# Designing a minibinder against a Flavobacterium plasmid stabilization protein

The target was a plasmid stabilization protein from Flavobacterium, or possibly one domain of it. The binding site covered a helical surface and an adjoining strand region.

Target sequence: MPLEKLLIKWSDEAIADLRSIYYNLLERNSEETSLKIRSEIFSAPKQIVFPEQFQIDEIYNKYRRVIIRNYKVLYTADDRTIKIATVINCYQDSSKK

Starting 80-residue minibinder: FKEMSPERGREFFDAQRQVAHRAKALFEELAREEASGEEAERLAERAFRRGLHRVADLIERGASEEELKALVREILREVQ

Backbone model:
Amino acid sequence: MPLEKLLIKWSDEAIADLRSIYYNLLERNSEETSLKIRSEIFSAPKQIVFPEQFQIDEIYNKYRRVIIRNYKVLYTADDRTIKIATVINCYQDSSKK
Amino acid sequence: FKEMSPERGREFFDAQRQVAHRAKALFEELAREEASGEEAERLAERAFRRGLHRVADLIERGASEEELKALVREILREVQ
């Protein structure tokens, strides 16, 4: 049984997504609520304890996804590392479609 | 890809809060050019809720004070 802790790494894009999500939350919510939700998204990958734990995303099929509230945290993983590629707001991507 | 230690995460998140606070201050300052008292406060709040993200993006990119104020004035006009 692999008992080693998986290392979580974030892409520059995923970090920018989290920043953008925070500013959008502040437009609609108190600072306290906005900080709480950002923390939940940032912490969601800690649930991943082995690479194949979560489903491959139907749209972004190179990635697996963790769902938290209306957000998808898209990642790839190997035996030692979880790589967070992007964070998507499931409702915001439909603005033109 | 970067490892986000608790310390690095805290610094990243604190920087974003500072950006948001700076943007809020700009909305408050420039709203006072167009209204006074409680009316200016309400105007600033409406503009913040309409345009915080746009102003924050400019701050993050290092935009000049003049560019920031121009955008804030535009947003103030949008909510009036």
């Amino acid at each position: 049984m692999p008992l080693e802790k998986l290392l979580i790494k974030w892409s520059d894009e995923a970090i920018a997504d989290l920043r953008s999500i925070y500013y959008n939350l502040l437009e609609r919510n108190s600072e306290e609520t906005s900080l709480k939700i950002r923390s939940e998204i940032f912490s969601a990958p800690k649930q991943i304890v082995f690479p194949e734990q979560f489903q491959i995303d139907e749209i972004y099929n190179k990635y697996r996804r963790v769902i938290i509230r209306n957000y998808k945290v898209l990642y790839t993983a190997d035996d030692r590392t979880i790589k967070i590629a992007t964070v998507i707001n499931c409702y915001q991507d439909s603005s033109k479609k | 890809f970067k490892e986000m230690s608790p310390e690095r995460g805290r610094e990243f998140f604190d920087a974003q809060r500072q950006v948001a606070h700076r943007a809020k201050a700009l909305f408050e300052e420039l709203a006072r050019e167009e209204a006074s008292g409680e009316e200016a406060e309400r105007l600033a709040e409406r503009a913040f809720r309409r345009g915080l993200h746009r102003v924050a993006d400019l701050i993050e990119r290092g935009a000049s004070e003049e560019e920031l104020k121009a955008l804030v004035r535009e947003i103030l006009r949008e909510v009036q």

The site included target strand residues I8 to S11 and K83, and helical residues from D12 to K46. Every structure and binding outcome here came from prediction, not measurement. Each mutant was compared with the parent sequence, meaning the best design up to that point.

## 1. Q16N

Q16N ranked better and became the parent sequence. In binder helix 1, the shorter amide still lay against target R19 and Y22 and hydrogen-bonded to R38. Its packing against target Y23 gave way to a hydrogen bond, which may explain the gain.

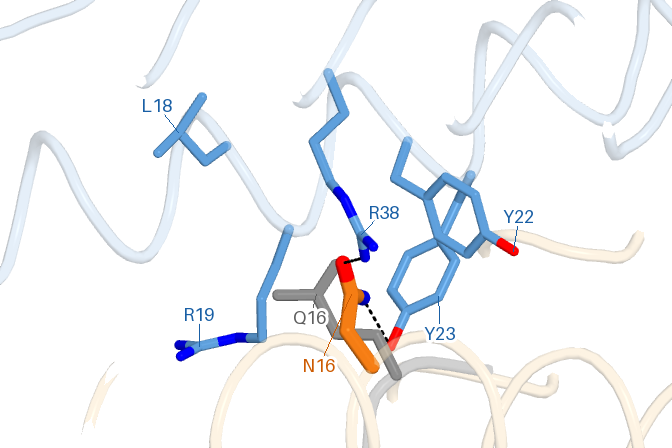
Q16N, with the old side chain in gray, the new one in orange, and target residues including R19, Y22, Y23 and R38 in blue. Throughout, dashed lines are the polar contacts of just the one model drawn; the text goes by what most predictions agree on, which may be fewer bonds.

## 2. K2V and F13L

Together, K2V and F13L were predicted to improve binding, and both were kept. In the binder's N-terminal loop, valine gave up a salt bridge to target D12 but retained the backbone hydrogen bond to W10. In helix 1, leucine touched target R38 and F42 as phenylalanine had, though not L18. These contacts did not explain the gain.

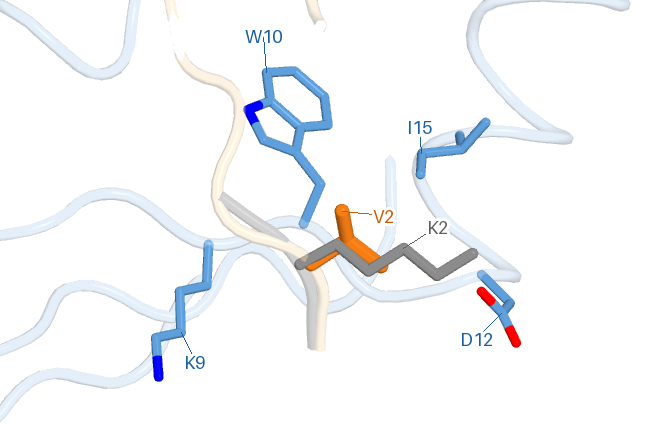
K2V beside target K9, W10, D12 and I15.

## 3. L13V and V19A

The L13V and V19A mutant scored below the parent sequence. Binder V13 only grazed target L35 and R38, A19 scarcely reached target Y23, and binder N16 lost its hydrogen bonds. The smaller side chains probably left helix 1 underpacked.

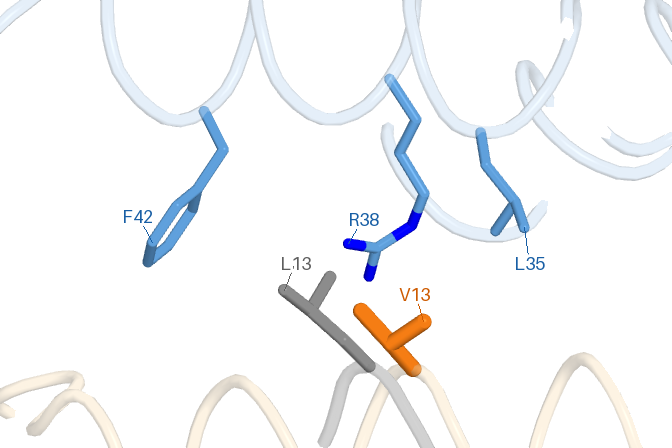
L13V near target L35, R38 and F42.

## 4. H53S and L76A

H53S with L76A ranked about level and was not kept. In binder helix 2, serine lost histidine's contacts with target S20 and Y23 but hydrogen-bonded to N24 and E27, perhaps an even trade. Position 76, in helix 3, had no consistent target contact with either side chain.

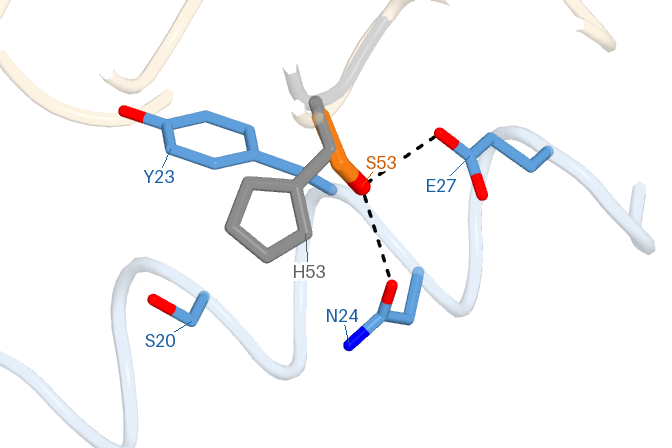
H53S among target S20, Y23, N24 and E27.

## 5. L52F and H53F

Combining L52F and H53F was predicted to impair binding severely. In the parent sequence, L52 rested against target Y23, L26 and E27, while H53 hydrogen-bonded to target S20 and N24. The mutant could not be placed reliably. Adjacent phenyl rings may have crowded this patch, and phenylalanine cannot replace histidine's side-chain hydrogen bonds.

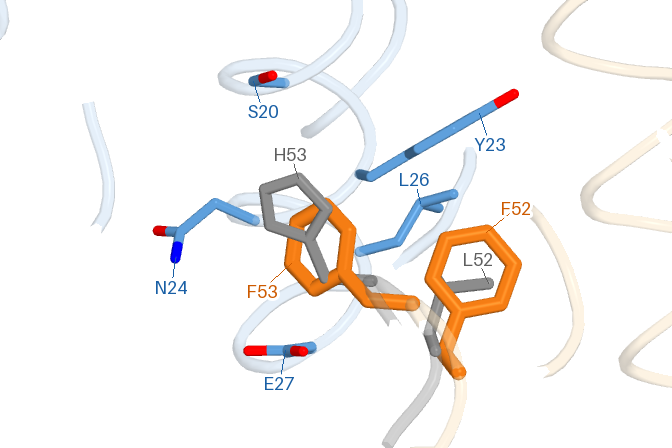
L52F and H53F with target S20, Y23, N24, L26 and E27.

## 6. E3R and R17P

With E3R and R17P, the design ranked far worse. Binder E3 had touched target L7, and binder R17 had paired with target E31 and lain against L35. No dependable bound arrangement emerged. Proline plausibly disrupted helix 1, although the charge reversal in the loop could also have contributed.

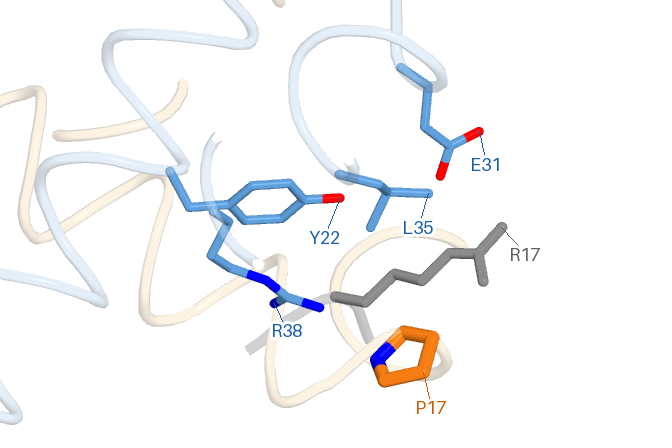
R17P, overlaid on the parent sequence's pose, near target Y22, E31, L35 and R38.

## 7. D57T

D57T left the ranking essentially unchanged and was not adopted. Neither side chain at this helix 2 position engaged the target steadily in this comparison.

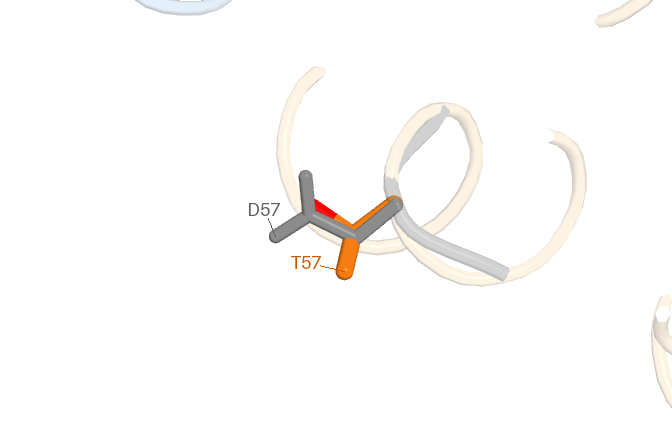
D57T, with no target residue near enough to draw.

## 8. L13F and R49K

L13F paired with R49K ranked worse. The restored phenylalanine reached target L18 as well as R38 and F42, but the backbone hydrogen bond with R38 disappeared. In helix 2, lysine still touched target E27 but lacked arginine's hydrogen bond to its backbone. Either loss could have mattered.

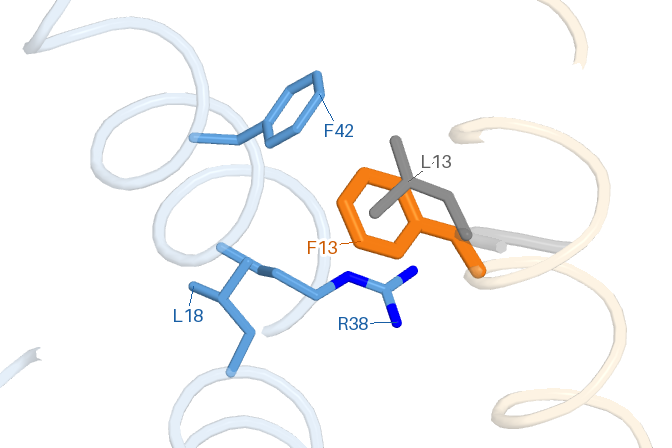
L13F against target L18, R38 and F42.

## 9. F1M and N16H

F1M and N16H together scored above the parent sequence and were carried forward. Methionine surrendered the packing on target K9, W10, S11 and K83, and the loop shifted: binder V2 moved its backbone hydrogen bond from target W10 to D12, and binder E3 formed a salt bridge with target K83.

Binder H16 lay against target R19 and Y23, with a backbone hydrogen bond to Y23, but lacked asparagine's contacts with Y22 and R38. The gain could have come from the loop, the histidine or both.

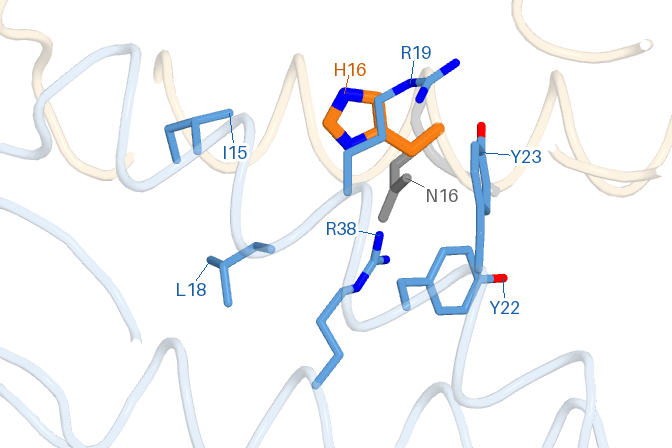
N16H with target residues including R19, Y22, Y23 and R38.

## 10. H16D

H16D was predicted to impair binding. Aspartate touched target R19 and Y22 but lost Y23, and the binder loop lost its new bonds to target D12 and K83. No salt bridge formed with the nearby target arginines, so the cost of partly burying a charge may have gone unrepaid.

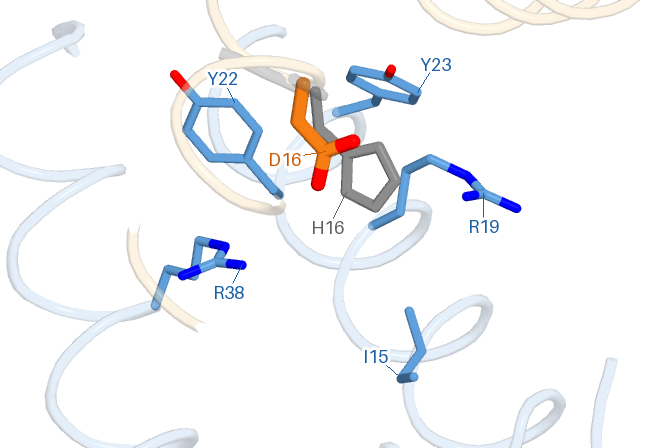
H16D near target I15, R19, Y22, Y23 and R38.

## 11. F12K and L13A

The mutant carrying F12K and L13A scored far below the parent sequence. Binder F12 had covered target I15, and L13 had nestled among target L18, R38 and F42. The mutant's placement was uncertain, but a charge next to a much smaller side chain likely dismantled this hydrophobic patch on helix 1.

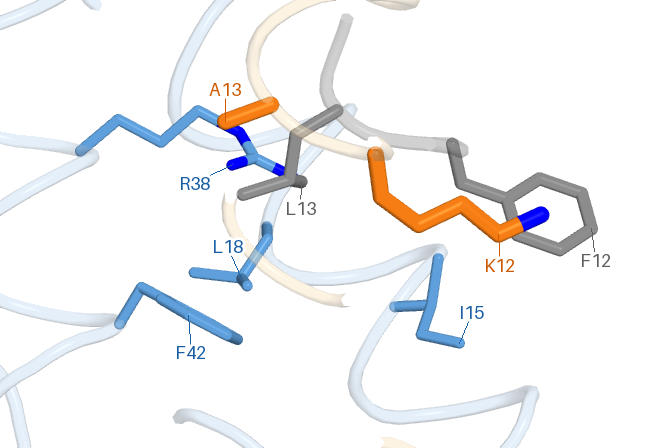
F12K and L13A with target I15, L18, R38 and F42.

## 12. H16F and R49K

H16F with R49K scored about the same, so the parent sequence stood. Phenylalanine preserved histidine's contacts and added target I15 and Y22, while lysine again lacked the hydrogen bond to target E27. The effects may have cancelled, or both may have been small.

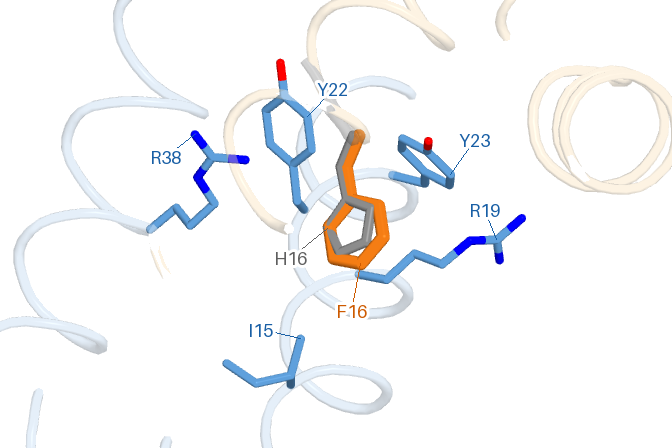
H16F among target I15, R19, Y22, Y23 and R38.

## 13. M4I

M4I made little difference to predicted binding and was not retained. Isoleucine reproduced this loop residue's packing on target W10, D12 and I15 and its backbone hydrogen bond with W10, suggesting that either hydrophobic side chain could serve.

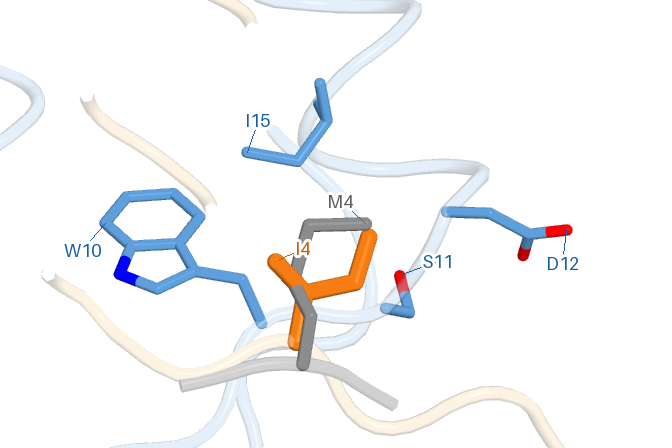
M4I beside target W10, S11, D12 and I15.

## 14. F12Y

F12Y ranked on a par with the parent sequence, which stayed in place. Both rings rested on target I15, and the added hydroxyl found no target partner.

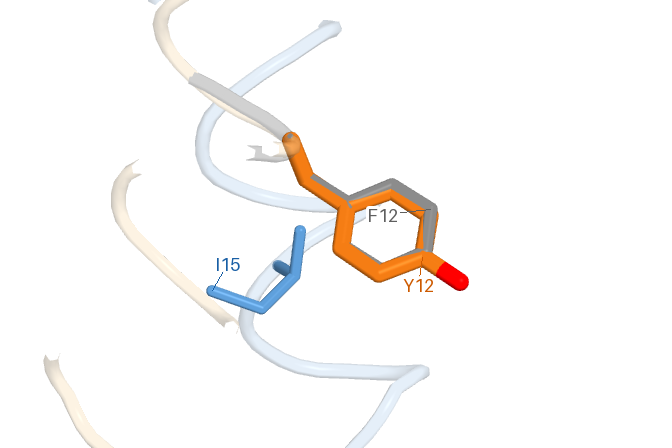
F12Y next to target I15.

## 15. G9W and R17T

G9W and R17T, both in helix 1, ranked far worse as a pair. Where glycine had only brushed the target, tryptophan touched I8, K9, W10, I15 and F42 and hydrogen-bonded to the W10 backbone. Threonine exchanged arginine's packing on target Y22 and L35 for a hydrogen bond to R38. The binder loop lost its V2 bond to target D12 and its E3 salt bridge to target K83, so the bulky ring may have displaced more useful interactions than it added.

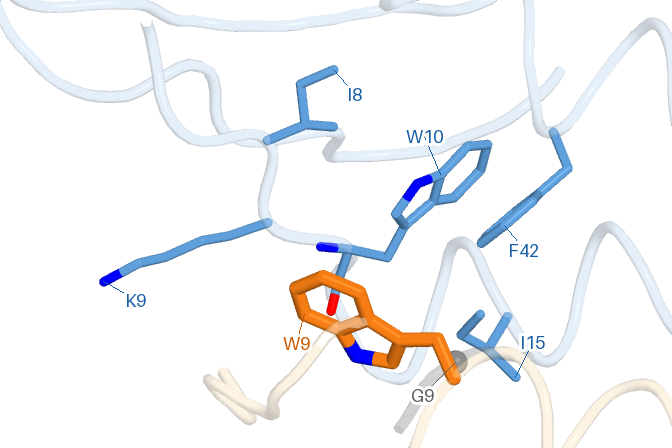
G9W with target I8, K9, W10, I15 and F42.

## 16. R49M and D57E

Predicted binding fell sharply with R49M and D57E. In the parent sequence, R49 hydrogen-bonded to the target E27 backbone, and D57 by now formed a salt bridge with target R19. The mutant gave no trustworthy complex. Methionine's side chain cannot donate that hydrogen bond, but lysine had also lost it without so large a drop, leaving the result partly unexplained.

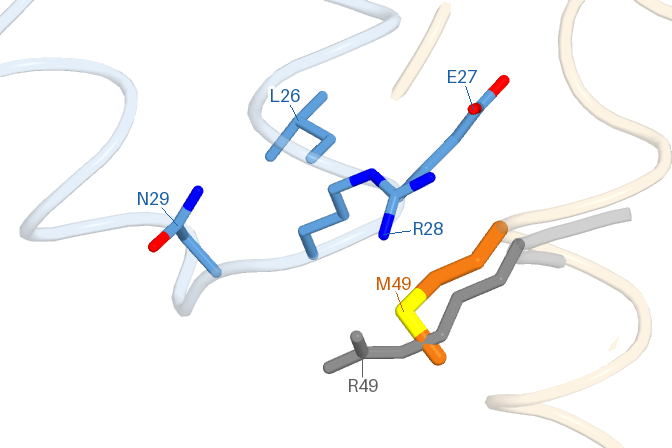
R49M, overlaid on the parent sequence's pose, near target L26, E27, R28 and N29.

## 17. L13F and R49F

L13F plus R49F scored far below the parent sequence. The binder moved to a different surface, with F13 against target I67, N70, Y71, K72 and C90, and F49 against target Y60, L74, T86 and I88. Losing the hydrogen bond to target E27 while adding aromatic surface may have weakened the predicted preference for the original site.

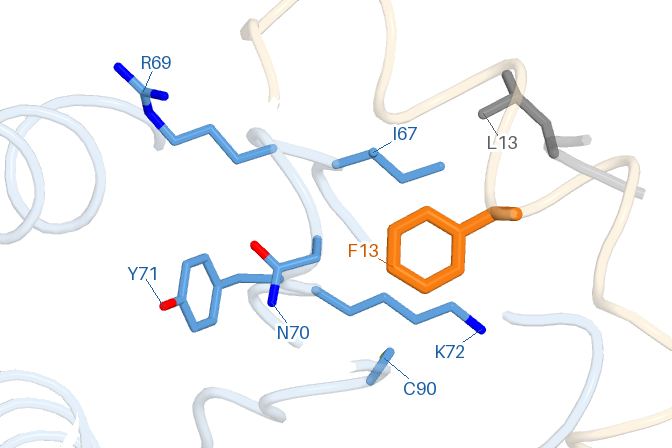
L13F, with the old binder overlaid on the new pose, near target I67, R69, N70, Y71, K72 and C90.

## The resulting design

The best design came from mutant 9. It carried F1M, K2V, F13L and Q16H, ranked far better than the starting design, and had a confidently predicted interface.

Its sequence: MVEMSPERGREFLDAHRQVAHRAKALFEELAREEASGEEAERLAERAFRRGLHRVADLIERGASEEELKALVREILREVQ

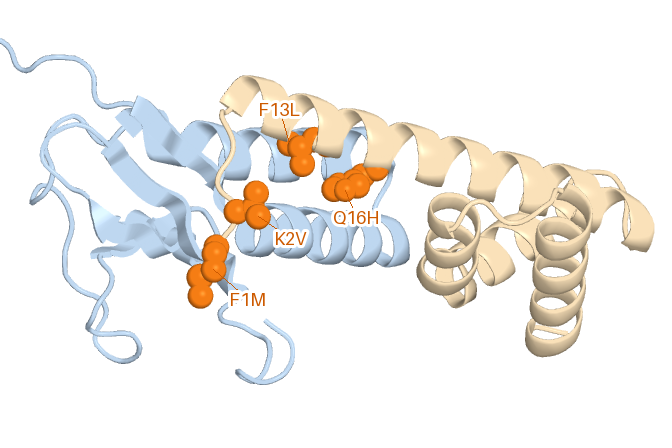
The final complex, with the target in pale blue, the binder in pale orange, and side chains that differ from the start as orange spheres.

## What the predictions favored

In binder helix 1, the predictions favored an aromatic ring at position 12 against target I15, and leucine at 13 among target L18, R38 and F42, although position 13 was never changed alone. Position 16, facing target R19 and Y23, suited histidine better than aspartate, and phenylalanine appeared tolerable. Binder R17 covered target Y22 and L35, and binder H21 hydrogen-bonded to target E31.

In helix 2, binder F48, L52 and A56 supplied nonpolar packing around target Y23 and L26. The favored arrangement added arginine at 49 for the target E27 backbone, a hydrogen-bonding side chain at 53 for target N24, and acidic residues at 57 and 60 beside target R19. The favored loop made backbone hydrogen bonds to target W10 and D12, with glutamate at 3 for target K83 and methionine or isoleucine at 4.

The predictions disfavored shrinking positions 13 and 19, lysine at 12 with alanine at 13, bulky rings at 9 or at both 52 and 53, proline or threonine at 17, and hydrophobic replacements at 49. All of these warnings came from double mutants, so none could be pinned on a single substitution.